# Reading a nanobody interface on a MoaD family protein

The surface in question is a stretch of helix, the loop leading into it, and a few neighboring loops. It offers greasy patches, exposed backbone, and both acidic and basic side chains. It belongs to a MoaD family protein from Eubacteriales, and the binder covering it is a nanobody, which reaches the target mainly through its three CDR loops. Structures and outcomes here are computed: each result is a predicted change in binding, and nothing has been measured.

Target sequence: MRNSRSWVCKMPRGGWLGMMGLNEGKDSMVTISVVFQGNYRLLTGQGRVEIQLPQGSSVNDLIAYLADRYGGDLRDQLIDPGTGKVWSLMALAVNGKILNSVEKFSLILKTGDEVLFLPPALGG

Starting nanobody: QVQLVESGGGLVQPGRSLRLSCAASGYDISYFLSAWYRQAPGKQRELVASINILGDAYYADSVKGRFTISRDNGKNTVYLQMNSLKPEDTAVYYCNVGAMSIWGQGTQVTVSS

Co-folded model of the target and the binder:
């Protein structure tokens, strides 16, 4: 486990995530369900994971979080290593709705949202 | 690689002001939520302020009305204006982008008579 390796890793609820200041029942954090299919599942070793992000976080913020958490080949498939920009051809869906352009990645996430990462092999 | 460099901390008397800066590289902050956290000795790191991709700002109750988060996308830099500082604001301040686990050294703020 790298330092505070994962926001949702083995730390107790009062640990690193608790240090991020979980709010007093207001919307300081949101909980997002992330589903990995195809190559994403192989790269992460998981089919599904629950992620907590600060209130106001967007799909872009989720992507940055996942790239940091898993590193390696996943990061390179999510973020262009030459530009630091999120890949615009990445296929993903929020609550079953396919996001079809980079401006859609500014979508603000809320608790209960499900984000599905689809394999890019079909030309997304 | 993402790198975050905090600066602007110092030792000040109660009631004074400081402006913190966080220079980011590796990611364009205009696409991500930016946040300031702080950690006092023996305490848990806490969220102080955040500003999202739409420009909505959020503040912890303990700093609301005294602190203002802002950013300059052209300089890829996030700021925290801290007014009416109190001894309780003494902490190391860290910035964060995109909820990543990457943290710099932080910048120490000490409010003391």
């Amino acid at each position: 486990m790298r330092n505070s390796r994962s926001w949702v890793c083995k730390m107790p609820r009062g640990g690193w995530l608790g240090m991020m200041g979980l709010n007093e029942g207001k919307d300081s954090m949101v909980t997002i369900s992330v589903v990995f299919q195809g190559n994403y599942r192989l790269l992460t070793g998981q089919g599904r994971v629950e992620i907590q992000l600060p209130q106001g976080s967007s799909v872009n913020d989720l992507i940055a979080y996942l790239a940091d958490r898993y590193g390696g080949d996943l990061r390179d498939q999510l973020i262009d290593p030459g530009t630091g920009k999120v890949w615009s051809l990445m296929a993903l869906a929020v609550n079953g709705k396919i996001l079809n352009s980079v401006e859609k990645f500014s979508l603000i996430l809320k608790t209960g949202d499900e984000v599905l990462f689809l394999p890019p092999a079909l030309g997304g | 690689q993402v790198q975050l460099v905090e600066s602007g901390g110092g030792l000040v008397q109660p009631g004074r002001s400081l402006r913190l800066s966080c220079a980011a590289s590796g990611y364009d902050i205009s696409y991500f939520l930016s946040a300031w956290y702080r950690q006092a000795p023996g305490k848990q790191r806490e969220l102080v302020a955040s500003i999202n991709i739409l420009g909505d700002a959020y503040y912890a109750d303990s700093v609301k009305g005294r602190f203002t988060i802002s950013r300059d996308n052209g300089k890829n830099t996030v700021y925290l204006q801290m007014n009416s500082l109190k001894p309780e604001d003494t902490a190391v301040y860290y910035c964060n982008v995109g909820a990543m686990s990457i943290w710099g050294q932080g910048t120490q703020v000490t409010v003391s008579s």

Numbering runs sequentially along each chain. In the starting model, CDR1 of the binder lies over target residues P54 to A64, CDR2 reaches G56, S106 and I108, and CDR3 sits by A64 and D68. This design is the first template. Each step edits the current template, which changes only when an edited version is predicted to be better.

## CDR1 over the P54 to D61 stretch

What does L to S at position 33 do? In the template, binder L33 packs against target P54 and G56, and its backbone hydrogen-bonds to target D61.

The edit is predicted to weaken binding, so the template stays. S33 keeps the backbone bond and adds a second hydrogen bond to D61, but its packing is gone. The pose also moves, and CDR2 loses N52's bond to G56 and L54's contact with I108. A likely reason is that a small polar side chain cannot replace leucine's greasy contact.

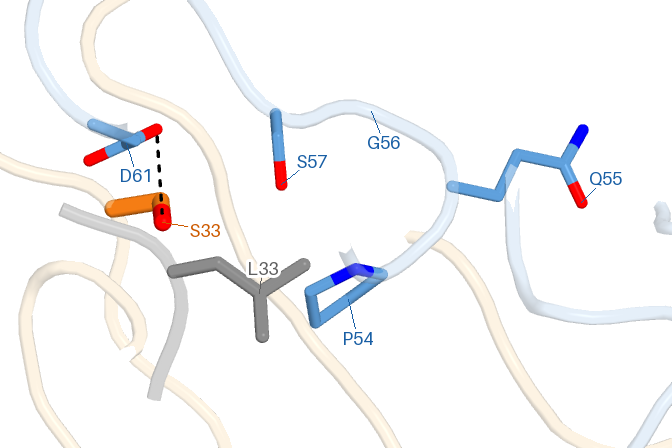
L to S at position 33, with the old side chain in gray, the new one in orange and target residues including P54, G56 and D61 in blue. Here and below, any dashes link polar atoms that lie close in one sampled model; a bond that most other predictions lack is treated as absent in the text.

Can the same position take a large ring if a neighbor changes too? This step pairs Y to D at position 27 with L to W at position 33. Y27 packs on target I79, while L33 makes the contacts just described.

The pair is predicted to be strongly deleterious, and the template is kept. The model gives no placement reliable enough to read new contacts from, and the two effects cannot be separated. D27 does put a charge where an aromatic ring met a greasy residue, which may contribute.

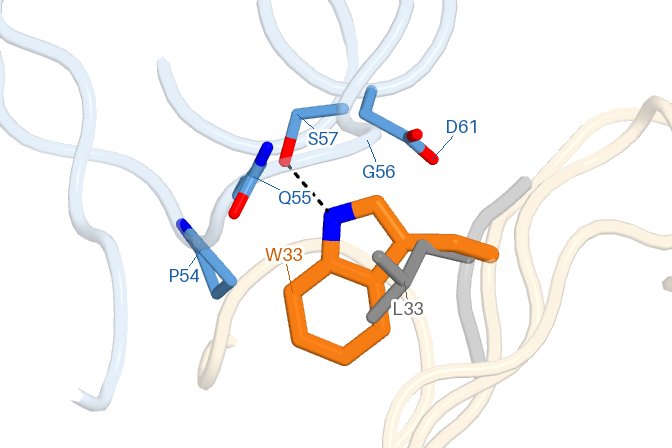
L to W at position 33, near target residues P54, G56 and D61.

What about a smaller greasy residue, together with a change in CDR3? The edits are L to V at position 33 and S to R at position 101. S101 hydrogen-bonds to target D68 through both backbone and side chain.

Binding is predicted to weaken greatly, and the template stands. Again the modelled pose is too uncertain to interpret. An arginine near an acidic residue sounds attractive, yet the pair brings no predicted gain, and neither edit can be blamed alone.

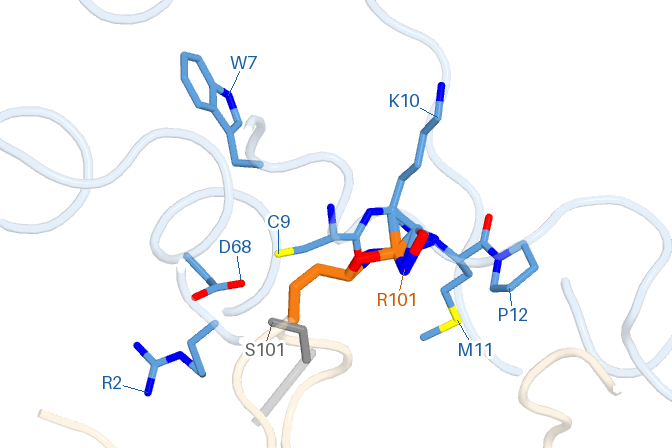
S to R at position 101, near target residues including W7, K10 and D68.

## CDR3 beside D68, and CDR1 next to it

Does S101 need its polar side chain? Here the single edit is S to I at position 101, which removes the side chain's hydrogen bond to target D68.

The edit is predicted to be neutral, and the template does not change. I101 keeps the backbone bond to D68 and packs on Y65, D68 and R69. Neighboring I102 gains a backbone bond to D68, while M100 loses its contact with A64. The new greasy contacts may roughly offset what is lost.

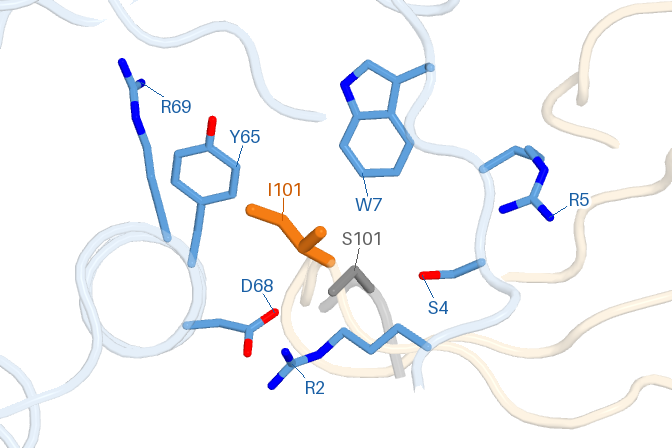
S to I at position 101, near target residues including Y65, D68 and R69.

Back in CDR1, is a lone aromatic ring tolerated in place of leucine? The edit is L to F at position 33, where L33 packs on P54 and G56.

It is predicted to be strongly deleterious, so L33 remains in the template. No dependable pose emerges, so the contacts cannot explain the loss. Phenylalanine is just as greasy as leucine but bulkier, so size is a reasonable suspect.

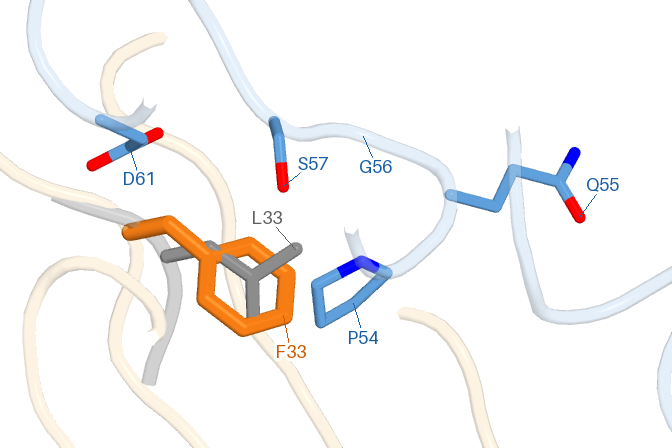
L to F at position 33, near target residues P54, G56 and D61.

What if the CDR3 residue beside S101 becomes polar? The edit is I to S at position 102. In the template, I102 makes only marginal contact with target D68.

This edit is predicted to strengthen binding, and S102 is carried forward in the new template. S102 hydrogen-bonds to D68 through both backbone and side chain. After a shift in pose, Y58 also packs on S28, and the backbones of G98 and target Y65 pair. A polar side chain probably suits acidic D68 better than a greasy one does.

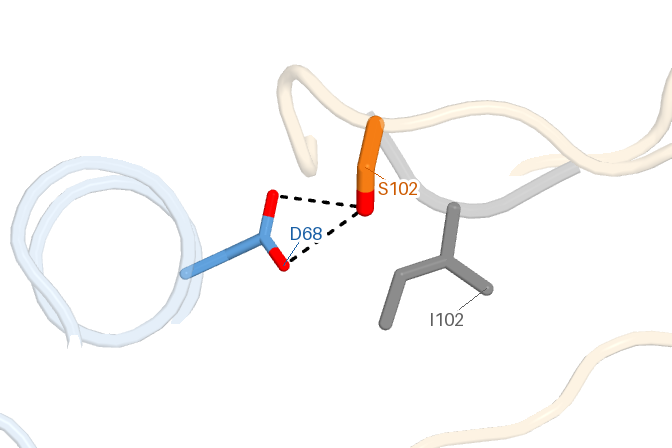
I to S at position 102, near target residue D68.

With S102 in place, can position 33 accept a ring that carries a hydroxyl? The edit is L to Y. L33 now packs on P54, G56 and S57, with its backbone still bonded to D61.

Binding is predicted to weaken greatly, and the template is unchanged. Y33 packs on P54 and D61 and keeps the backbone bond, and D28 gains contacts with G84 and K85. Against that, N52 loses its bond to G56, Y58 leaves S28, and the G98 pairing with Y65 disappears. The larger side chain may be forcing its neighbors out of place.

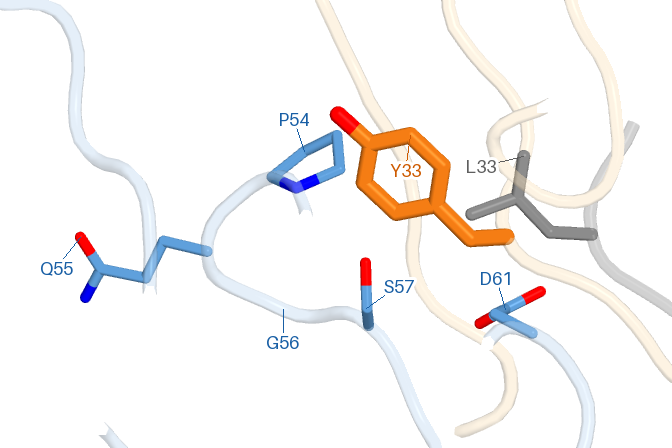
L to Y at position 33, near target residues P54, G56, S57 and D61.

Would a large aromatic residue do better than serine beside D68? The edit is S to Y at position 102, where S102 makes its two hydrogen bonds to D68.

The change is predicted to be deleterious, and S102 stays in the template. Y102 loses both bonds and only grazes target W7. Y37 picks up packing on M20, but N52's bond to G56 is lost. Tyrosine is also polar, so its bulk is the likelier problem.

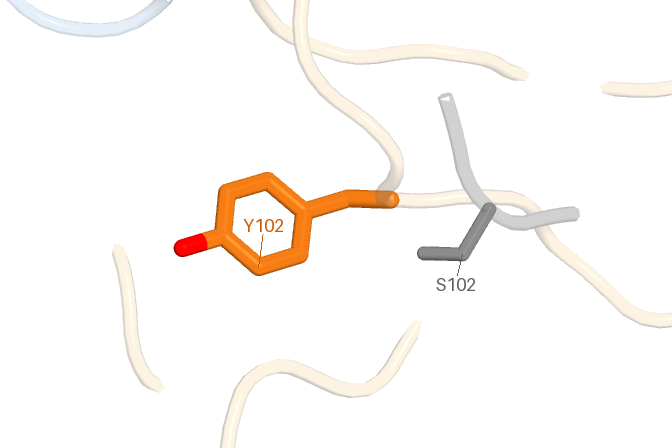
S to Y at position 102, with the old binder laid onto the new pose and no target residue close enough to be drawn.

## CDR2 at G56, with its neighbors

How much rests on N52? This step joins N to I at position 52 with S to P at position 101. N52 packs on G56 and its side chain hydrogen-bonds to that residue's backbone, while S101 bonds to D68.

Together the edits are predicted to be strongly deleterious, and the template holds. I52 has only slight contact with G56. P101 packs on Y65, D68 and R69 but makes no hydrogen bond to D68. L33, I53 and L54 also lose packing on P54, S106 and I108. Isoleucine cannot make asparagine's side-chain bond, which may be part of the cause.

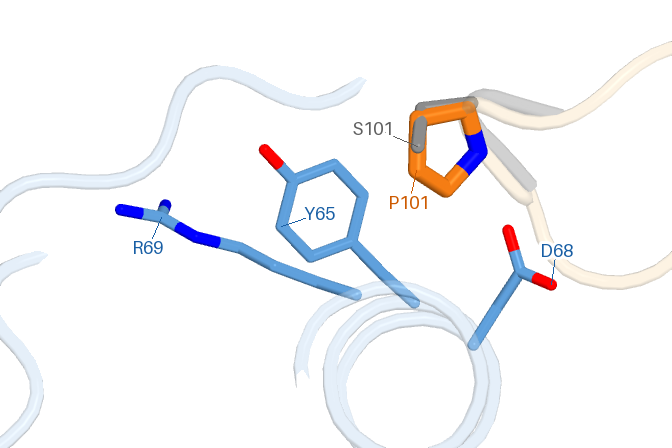
S to P at position 101, with the old binder laid onto the new pose, near target residues Y65, D68 and R69.

Could a change in CDR3 make room for tyrosine in CDR1? The edits are L to Y at position 33 and G to F at position 98, where G98 pairs backbone to backbone with target Y65.

The pair is predicted to weaken binding greatly, leaving the template as it was. The pose cannot be trusted, so no contacts can be compared. Tyrosine at position 33 does as badly alone, so F98 offers no sign of a rescue, and its own effect stays unknown.

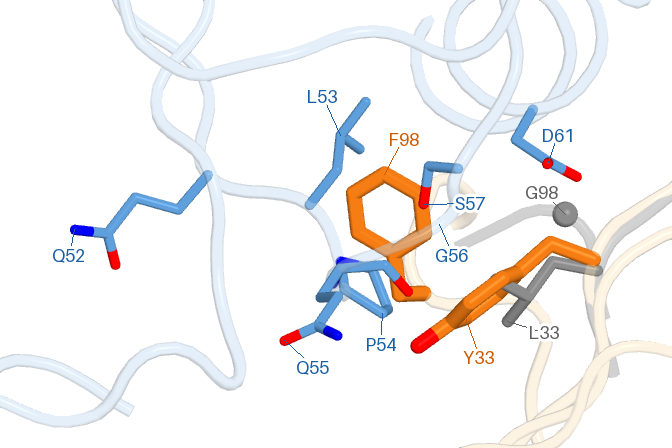
L to Y at position 33 and G to F at position 98, with the variant laid onto the earlier design's pose, near target residues including P54, G56 and D61.

What if position 33 has no side chain at all? L to G at position 33 comes with I to V at position 53, where I53 packs on target S106.

This is predicted to be deleterious, and neither edit is kept. V53 still packs on S106, and G33 keeps its backbone bond to D61 but loses all of leucine's packing. N52's bond to G56 and Y58's contact with S28 also go, despite new contacts from Y27 and D28. The missing greasy side chain is the likelier cause, though the pair does not prove it.

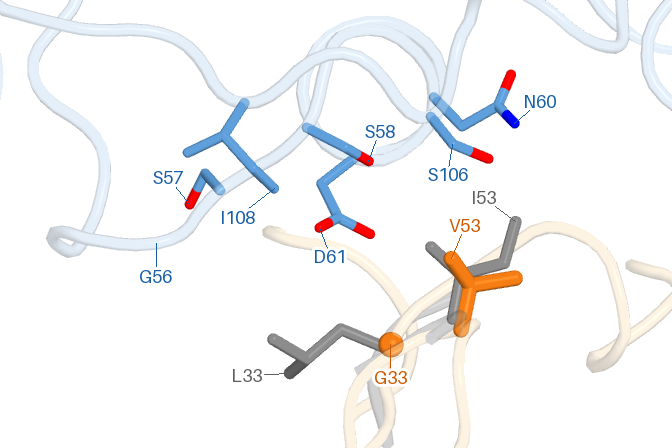
L to G at position 33 and I to V at position 53, near target residues including G56, D61 and S106.

Is N52 needed when it is the only residue to change? The edit is N to M at position 52, replacing the side chain that bonds to G56's backbone and packs on G56.

It is predicted to be strongly deleterious, and N52 stays. The modelled pose is too unsure to show new contacts. Still, methionine is greasy and cannot supply asparagine's hydrogen bond, which fits the loss.

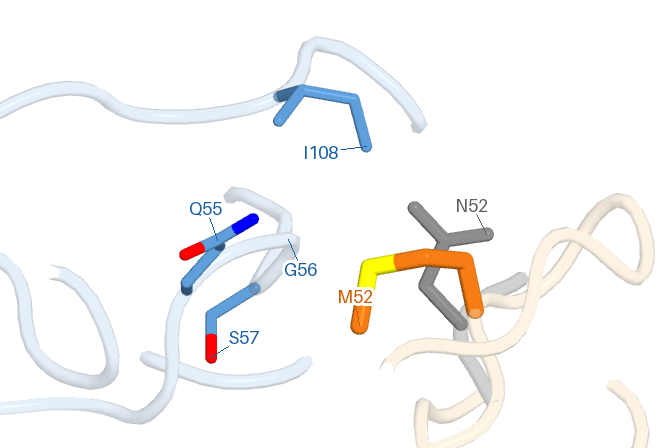
N to M at position 52, with the variant laid onto the earlier design's pose, near target residues including G56 and I108.

Can a charge pair help CDR1 while CDR2 takes a smaller polar residue? The edits are Y to E at position 31 and N to S at position 52. Y31 hydrogen-bonds to N60 through its backbone, and also bonds to and packs on K85.

Binding is predicted to weaken, so the template keeps both residues. E31 forms a salt bridge with K85 but loses the rest. S52 still packs on G56 without the hydrogen bond, and S102 loses its backbone bond to D68. New contacts from L47, S50 and Y58 do not make up the difference. One salt bridge may not repay the lost contacts, though the edits cannot be judged separately.

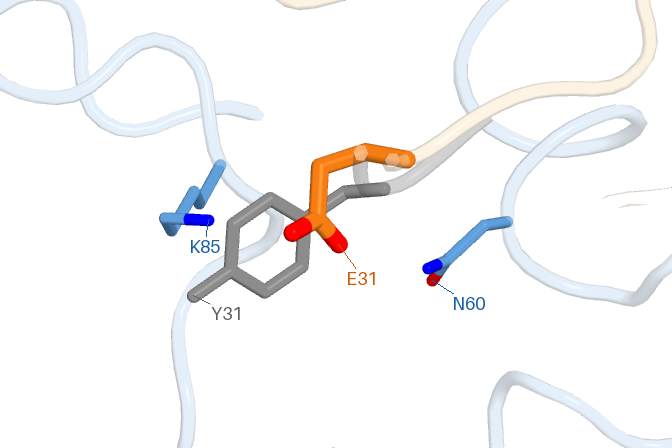
Y to E at position 31, near target residues N60 and K85.

## CDR1 and CDR2 together

Does a smaller, polar ring fit at position 33? The edit is L to H, replacing the side chain that packs on P54, G56 and S57.

It is predicted to be strongly deleterious, and L33 remains. There is no reliable pose to read. Histidine is more polar than leucine, a poor match for a greasy contact.

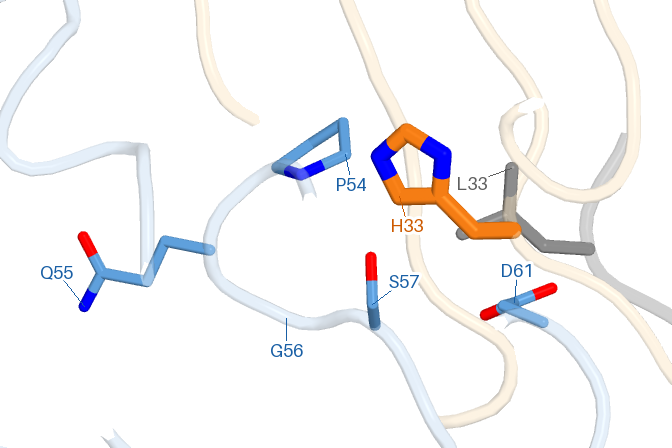
L to H at position 33, near target residues P54, G56, S57 and D61.

Do similar greasy shapes work in CDR2 and CDR3? This step combines L to I at position 54 with S to V at position 102. L54 packs on target I108, and S102 bonds to D68.

The pair is predicted to be deleterious, and the template survives. I54 scarcely reaches I108, V102 has little contact with D68, and G98 loses its pairing with Y65. Valine cannot replace serine's side-chain bond, but the share of each edit is unknown.

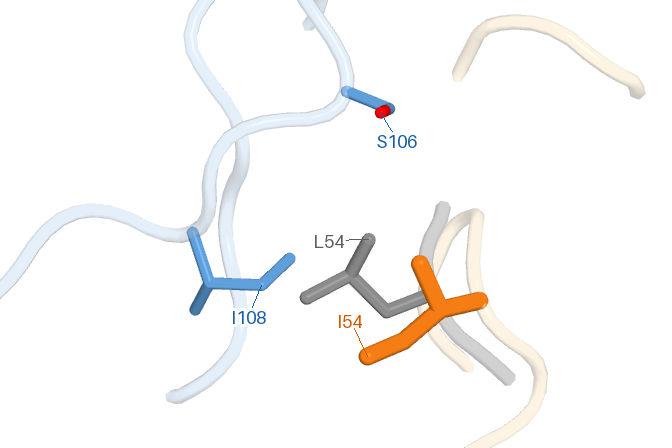
L to I at position 54, with the old binder laid onto the new pose, near target residues S106 and I108.

Does histidine fare differently with a lysine nearby? The edits are L to H at position 33 and Y to K at position 58, where Y58 packs on target S28.

Binding is predicted to weaken greatly, and the template does not move. The pose is again unreliable. Histidine alone gives an equally poor forecast, so K58 shows no sign of compensating, and its separate effect is hidden.

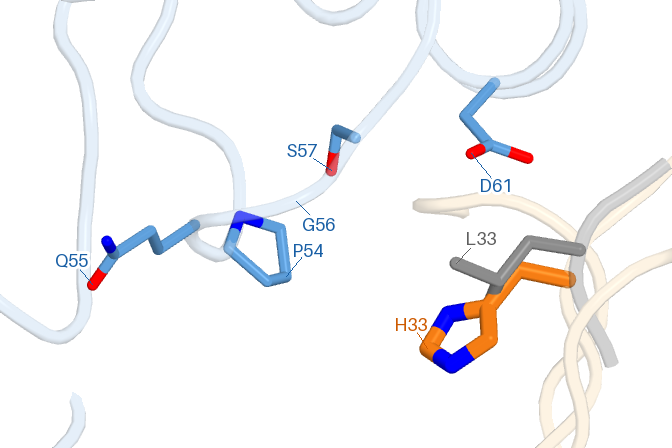
L to H at position 33, near target residues P54, G56, S57 and D61.

What do a reshaped greasy residue in CDR2 and an acid in CDR3 do together? The edits are I to L at position 53 and S to D at position 101. I53 packs on S106, and S101 bonds to D68 through backbone and side chain.

The pair is predicted to be beneficial, and both edits enter the template. L53 still packs on S106. D101 keeps only the backbone bond to D68, and an acid beside an acid is not an obvious advantage. The listed contacts do not explain the gain, nor show which edit brings it.

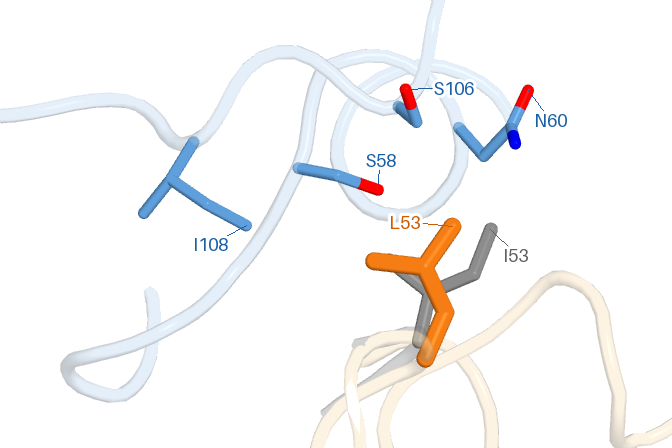
I to L at position 53, near target residues S58, N60, S106 and I108.

The best design overall therefore carries S102, L53 and D101. It is predicted to bind far more strongly than the starting nanobody, with moderate confidence in the modelled interface.

Final nanobody: QVQLVESGGGLVQPGRSLRLSCAASGYDISYFLSAWYRQAPGKQRELVASINLLGDAYYADSVKGRFTISRDNGKNTVYLQMNSLKPEDTAVYYCNVGAMDSWGQGTQVTVSS

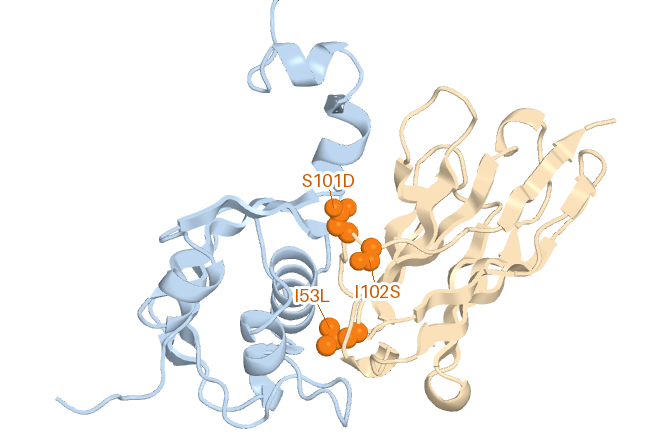
The whole final complex, with the target in pale blue, the binder in pale orange and the side chains that differ from the start as orange spheres.

## What this target wants from a binder

The predictions favor leucine at position 33, packed against P54 and G56. Serine, phenylalanine, tyrosine and histidine each do worse alone; valine, tryptophan and glycine do worse only in company, so they are less certain. Keeping the backbone bond to D61 is not enough.

At position 52 they favor asparagine, whose side chain reaches G56's backbone. Methionine fails alone, while isoleucine and serine fail alongside other edits. Beside D68, position 102 favors small, polar serine: isoleucine and tyrosine are both predicted to be worse, and valine is too, in a pair.

Position 101 is more permissive. Isoleucine is neutral, and aspartate appears in a better pair, while arginine and proline appear only in poor ones. Position 53 seems to want a greasy side chain, with leucine promising but not isolated. Keeping Y31 near K85 and L54 on I108 is sensible, though their replacements were never tried alone.

The main things to avoid are rings or small polar residues at position 33, greasy residues at position 52, and bulk at position 102. An added contact, even a salt bridge, is a poor bargain if it disturbs the rest of the interface.